User: A lone tryptophan sits on a strand in this binding site, with arginines nearby. The target is a DUF2493 domain-containing protein from Eubacteriales, and the binder is a nanobody. How do they meet?

Target: MRVAIIGSRSITMDAYEDMVRFIPRGASEIVSGGAEGADQLAAEYARRASLPLKVFRPDYTRGGKSAPLQRNIQIVRYSDYVLALWDGRSRGTAHVIHHCIQEYTPIHVLIIRDGKLAETLFGQEDGHLLCPSAE

Starting binder: QVQLVESGGGLVQSGDSLRLSCTASGRTAGIIRMGWYRQAPGKRRELVADILSGGSAFYADSVKGRFTISRDNTKDTVYLQMNSLKPEDTAVYYCNALDLLPFEEYWGKGTQVTVSS

A model of the two together, with the target as the first chain:
């Protein structure tokens, strides 16, 4: 299972322990955007778990100022599951969440406030919004 | 389409309280965040407070401890309780909503809050 770990640039290592509890057991590859914040937690988890890390970086020569958004679409389409660490504010992370819903990619959103988990959205346990296997 | 309607603005004195409300109507099921921005004359629009659909709230530092955002899920309405108002709080206050499906941001027309010294 290819697991993307993405999110806001404001996320710090204080959220690491909370994040790890939500990583699926079947993870065989970690996918990251290579940026600051949540992407650094992805890299650290891959290192500690001895898992491969796949990094998708923005291509500003082709995408210009939309390159980060296009990179995020690549991440969503490559991955089997997305774990998003969101400060509740960053538009880039909100755009990833939107694409996961639109494309029926499984996603779990961890809302991080002041370095701590505040709430979760869109998990199998929650079942609140779009689910690819909904009946 | 989502429409946002604000109410509760007005003219008050320093130290007074006001309560703003914003009601969302239309296709509201995809709204993940609602909140308030404000814009004073000659200044940029700034975030005041917002609240996620699950209840997690955020406040700008300038209003922490004085303002409280809350949500009534049964009415698709958010409230901004503004206590200990200061002349610096004088602005047009705009309701904002973020929808994830479609990916859209909606704005109200704004309500004037004026705090006299």

Reply: Every structure and outcome here is computed, and none is measured in a lab. Numbering runs sequentially along each chain, without an antibody scheme.

That tryptophan, target Trp86, lies against binder Ile32 in CDR1 and Leu98 in CDR3. Further along CDR3, Leu100 and Phe103 rest on the target helix around His98. In CDR2, Asp50 forms salt bridges with target Arg89 and Arg113, while the loop's backbone hydrogen-bonds to target Glu119. This design is our first reference, meaning the best so far, on which each trial is built and judged.

User: Give me a call on S56N with L101M: keep, cut, or indifferent?

Reply: Indifferent; predicted binding is flat, so the reference stays. In CDR2, Asn56 trades serine's backbone hydrogen bond to target Glu119 for a hydrogen bond to Arg113. In CDR3, Met101 settles against target His98, Ile101 and Gln102, which leucine only grazes, but the pair brings no net benefit.

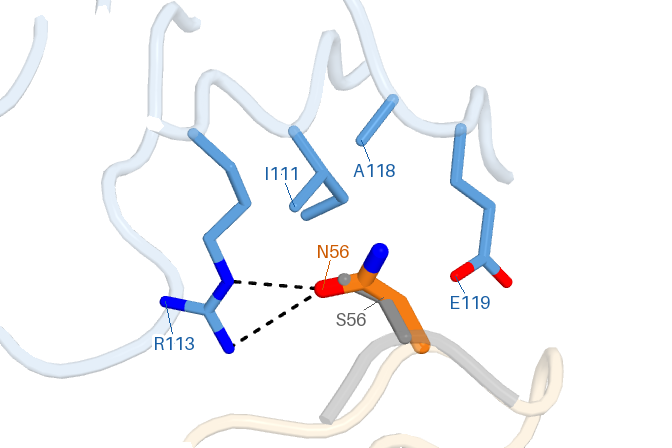
S56N is shown with the old side chain gray, the new one orange, and target residues including Arg113 and Glu119 blue. These views use one predicted model apiece and draw its polar contacts as dashes; the text follows the consensus of the predictions, so the two can differ.

User: Does binding survive L100M with L101F intact?

Reply: No, it is predicted to weaken. Binder Met100 stays on the helix but loses leucine's contact with target Ile101. Binder Phe101 leaves the helix and only brushes target Pro132. Either mutation could be responsible.

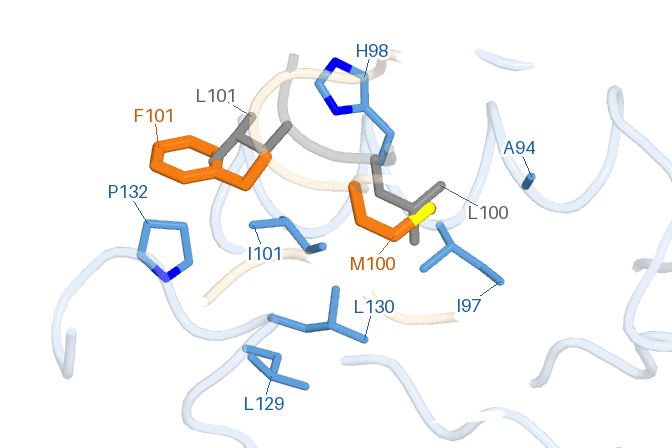
L100M and L101F appear with target Ile97, His98, Ile101 and Pro132.

User: Evaluate the effect of R33D with F103Q on affinity.

Reply: Predicted affinity falls sharply. In the reference, binder Arg33 hydrogen-bonds to the backbone of target Gly88, and binder Phe103 covers target Arg91, Ala94, His95 and His98. The variant cannot be placed reliably, so its new contacts are unknown.

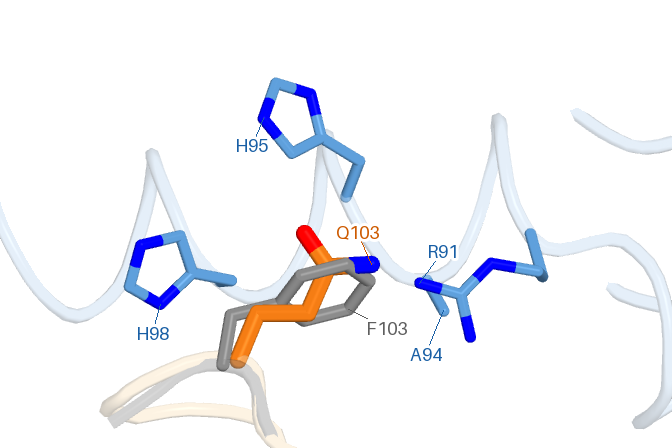
F103Q is overlaid on the reference's pose, beside target Arg91, Ala94, His95 and His98.

User: Keep, cut, or indifferent on I32M with R33E?

Reply: Cut; modelled binding is much worse. Binder Met32 retains target Trp86 and Leu121 and adds Leu129. Binder Glu33 replaces a positive charge near target Arg89 and pairs with Arg91, but gives up the bond to Gly88. Elsewhere, binder Asp50 loses target Arg89, and binder Gly54 loses target Glu119. The new salt bridge seems to come at the expense of an existing network.

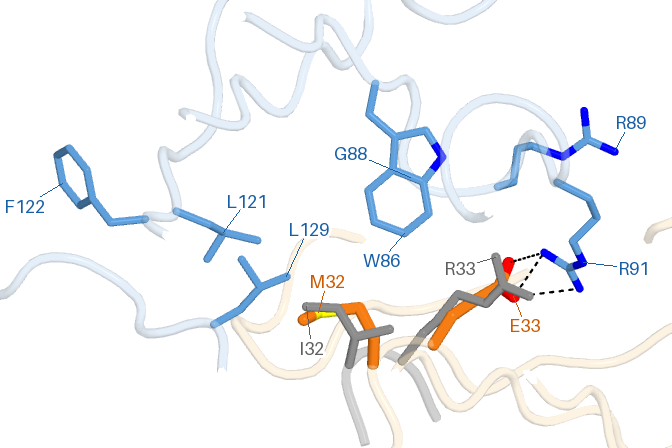
I32M and R33E are drawn with target Trp86, Gly88, Arg89 and Arg91.

User: Does binding hold up under S56F?

Reply: No, it weakens in the prediction. The ring keeps serine's contacts with target Glu119 and spreads onto Ile111, Arg113 and Ala118. However, binder Asp50 loses its bridge to target Arg113, and binder Gly54 its bond to target Glu119. The bulk probably disturbs these polar neighbours.

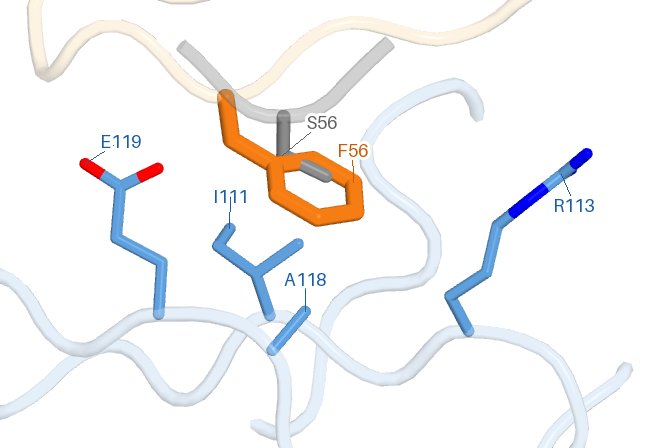
S56F is shown among target Ile111, Arg113, Ala118 and Glu119.

User: What do L52M and S53Y together do to affinity?

Reply: Predicted affinity increases, and both CDR2 mutations enter the reference. Met52 keeps leucine's contact with target Ile111 and shifts from Gly88 to Trp86, an aromatic partner that suits methionine. Tyr53, like the serine before it, only skims the target. Binder Gly55 and Ser56 gain hydrogen bonds to target Glu119, suggesting a better-seated loop, while binder Phe58 eases off target Arg113.

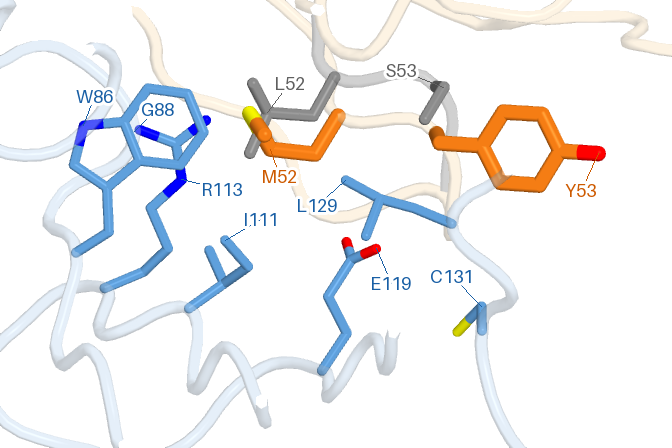
L52M and S53Y appear with target Trp86, Gly88, Ile111 and Glu119.

User: What's your call on S56T with F103Y?

Reply: Cut; computed binding worsens. Binder Thr56 preserves the bonds to target Glu119 and adds contact with Arg113 and Ala118. Binder Tyr103 holds target Ala94 and His98 but loses Arg91 and His95, and framework Leu47 comes off target Arg89. Both mutations look conservative, and their effects cannot be separated.

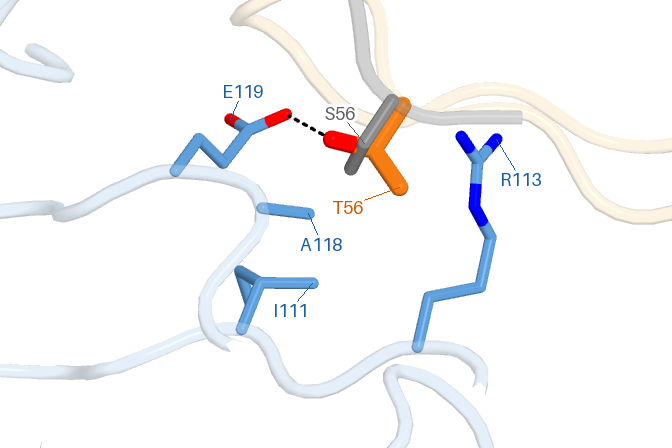
S56T is drawn beside target Arg113, Ala118 and Glu119.

User: Does binding survive A29P intact?

Reply: Yes, it is predicted to stay level, and the reference is unchanged. Ala29 in CDR1 has no stable partner, and proline merely grazes target Leu129.

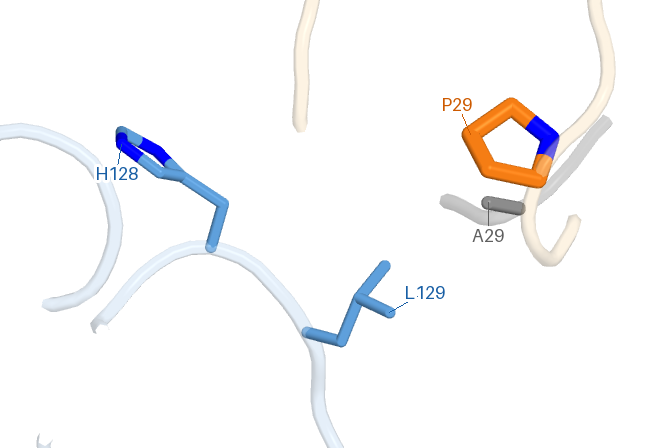
A29P is shown with target His128 and Leu129.

User: Evaluate the effect of F103G on affinity.

Reply: Expected affinity drops steeply. The phenylalanine ring spans target Arg91, Ala94, His95 and His98, whereas glycine hardly reaches His98. Binder Glu105 also loses its salt bridge to target Arg91, and binder Leu100 slips off target Ile101. The ring likely both covers the helix and steadies CDR3.

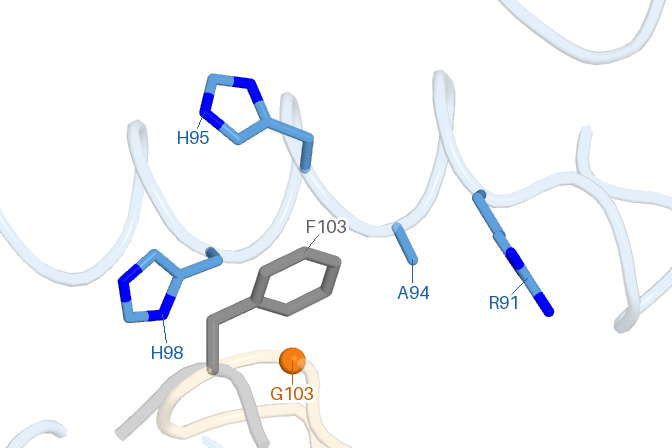
F103G appears against target Arg91, Ala94, His95 and His98.

User: And your call on F103G combined with I32V?

Reply: Cut; predicted binding worsens, though less than with F103G alone. Binder Val32 keeps target Trp86 and Leu121 but drops Leu129, and glycine again uncovers the helix. This time binder Leu100 gains target Trp86 and binder Leu101 makes a backbone bond to target His98, which may soften the loss.

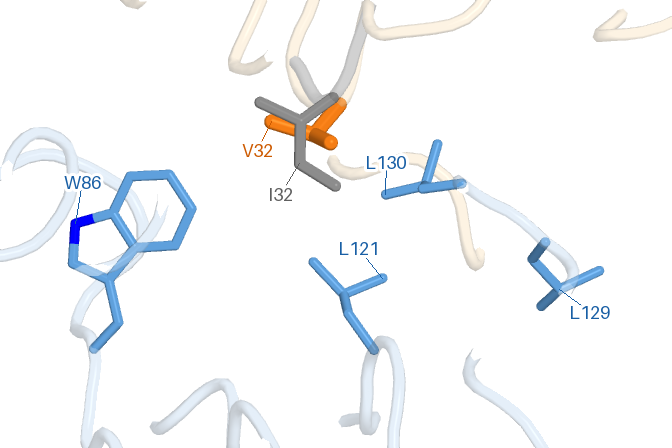
I32V is drawn with target Trp86, Leu121 and Leu129.

User: Does binding come through F58G intact?

Reply: Yes, and it is predicted to improve, so F58G joins the reference. Phe58 in CDR2 only brushes target Arg113 by now, and glycine makes little contact either. The gains lie nearby: binder Ser56 adds a backbone bond to target Arg113 and contact with Ala118, and binder Met52 reaches target Gly88. Removing an underused ring may let the loop sit closer.

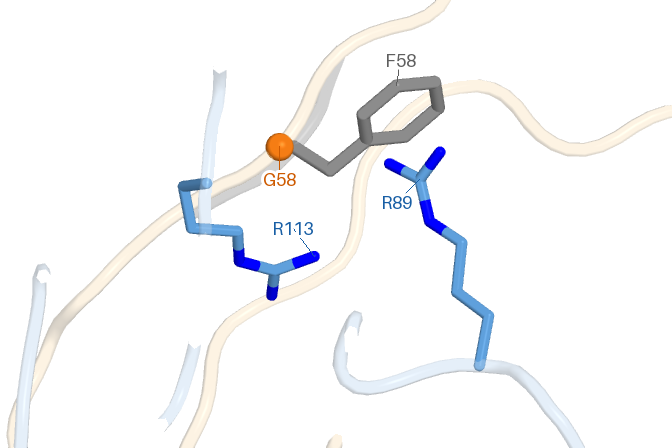
F58G is shown beside target Arg89 and Arg113.

User: How does I51S affect affinity?

Reply: It has no discernible effect on computed affinity, so the reference stands. Either residue at this CDR2 position makes only glancing contact with target Arg113.

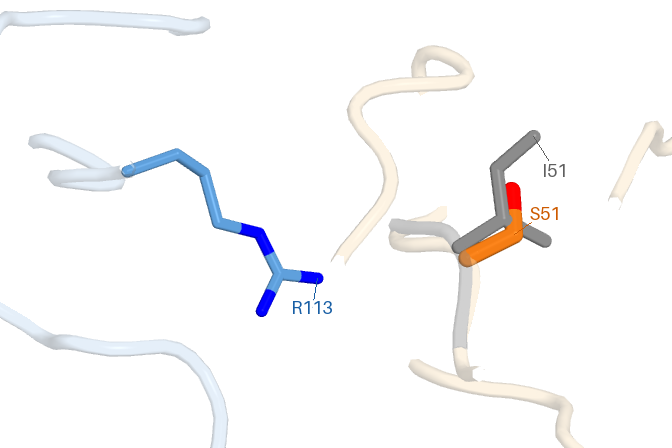
I51S appears with target Arg113.

User: Keep, cut, or indifferent on S56L?

Reply: Cut; predicted binding is far weaker. Leucine adds packing against target Ile111 and Arg113, but has no hydroxyl to offer Glu119 and loses the backbone bond to Arg113. Binder Gly55 also releases target Glu119, and binder Met52 leaves target Ile111. Hydrophobic contact appears a poor substitute for this network.

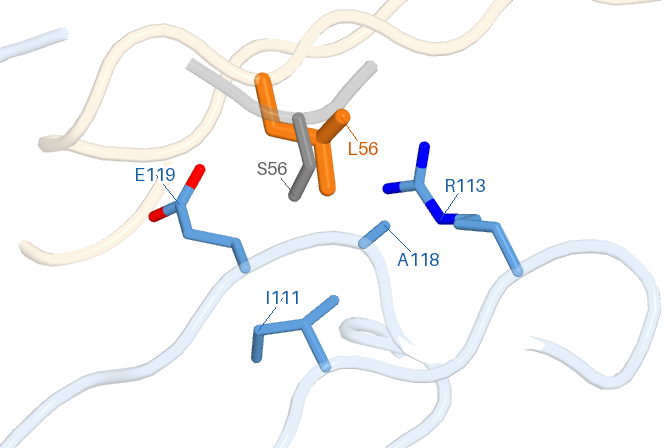
S56L is drawn among target Ile111, Arg113, Ala118 and Glu119.

User: Does binding survive D50Q with A57S?

Reply: No, modelled binding weakens greatly. Binder Asp50 bridges target Arg89 and Arg113, while neutral glutamine offers hydrogen bonds to Arg113 and the Gly88 backbone instead. Binder Ser56 also loses its bond to target Arg113. Binder position 57 scarcely meets the target either way, so the lost charge is the likelier cause, though it is not isolated.

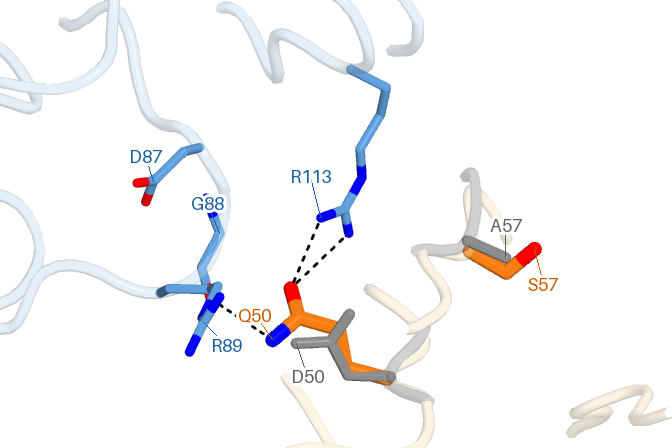
D50Q and A57S are shown with target Gly88, Arg89 and Arg113.

User: Evaluate A29P on the current reference.

Reply: Predicted affinity again shows no discernible change, and alanine stays. It lightly touches target His128, while proline finds no lasting contact.

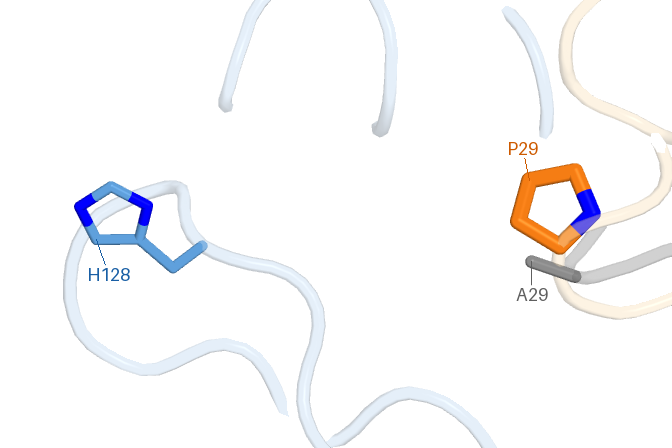
A29P appears with target His128.

User: Give me a call on I32Y with P102R.

Reply: Keep; predicted binding improves, making this the reference. Binder Tyr32 gives up target Trp86, retains Leu121 and reaches Phe122 and Pro132, good partners for an aromatic ring. In CDR3, Arg102 just grazes target His98, where proline has no steady contact. Binder Leu100 picks up target Trp86, and binder Leu101 gains target Ile101 and a backbone bond to His98. Either mutation, or both, could drive the gain.

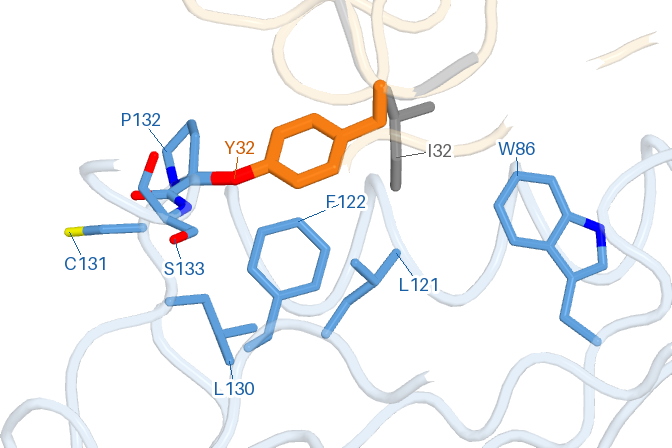
I32Y is drawn with target Trp86, Leu121, Phe122 and Pro132.

User: Is binding intact after Y53L with G58N?

Reply: No, it is expected to weaken. Binder position 53 remains at the fringe, near target Glu119. Binder Asn58 presses on target Arg113, which glycine hardly touches, and binder Ser56 loses its backbone bond to that arginine. This fits a need for room at 58, though Y53L may contribute.

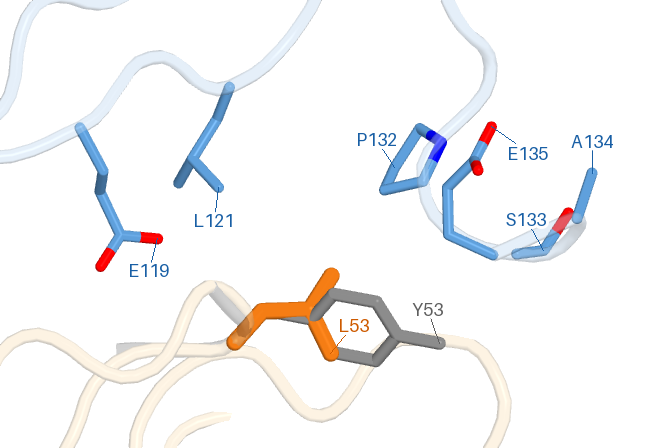
Y53L is shown with target Glu119, Leu121 and Pro132.

User: Evaluate the effect of M52L on affinity.

Reply: Predicted affinity decreases, so methionine stays. Leucine keeps target Ile111 and adds Gly88, Arg113 and Glu119, but loses Trp86. Binder Tyr32 shifts from target Phe122 toward Trp86 and Glu119, and binder Gly55 loses its bond to target Glu119. This reversal isolates Met52 as useful here, plausibly through its reach to the tryptophan.

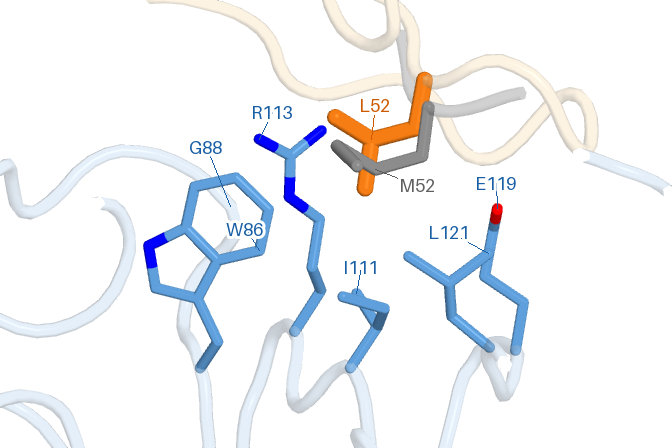
M52L appears with target Trp86, Ile111, Arg113 and Glu119.

User: Which design is best overall?

Reply: The one carrying I32Y, L52M, S53Y, F58G and P102R. It is predicted to bind far better than the start, with a confidently modelled interface.

Final binder: QVQLVESGGGLVQSGDSLRLSCTASGRTAGIYRMGWYRQAPGKRRELVADIMYGGSAGYADSVKGRFTISRDNTKDTVYLQMNSLKPEDTAVYYCNALDLLRFEEYWGKGTQVTVSS

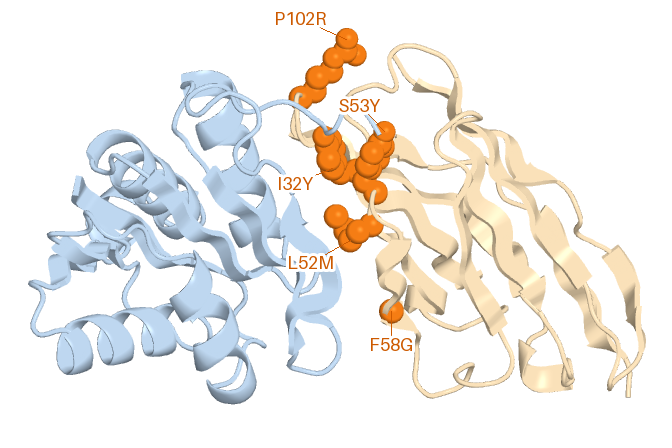
The whole final complex shows the target pale blue, the binder pale orange, and side chains that differ from the start as orange spheres.

User: What does this target want from a binder?

Reply: The predictions favor hydrophobic cover beside a compact polar loop. For the cover, they favor binder Met52 on target Trp86 and Ile111, binder Leu100 and Phe103 along the helix, and binder Tyr32 on target Leu121, Phe122 and Pro132, although the tyrosine is only tested alongside Arg102.

On the polar side, they favor an acidic binder Asp50 between target Arg89 and Arg113, and small residues at binder 54 to 56 bonding to target Glu119, with glycine leaving room at 58. Binder Arg33 bonds to the target backbone at Gly88 and Arg89, and binder Glu105 pairs with target Arg91.

In the binder, they disfavor bulky hydrophobic residues at 56 and removing the ring at 103. From paired mutations only, they also argue against an acid at 33 or neutralizing 50. Extra packing tends not to pay when it displaces the hydrogen bonds and salt bridges of CDR2.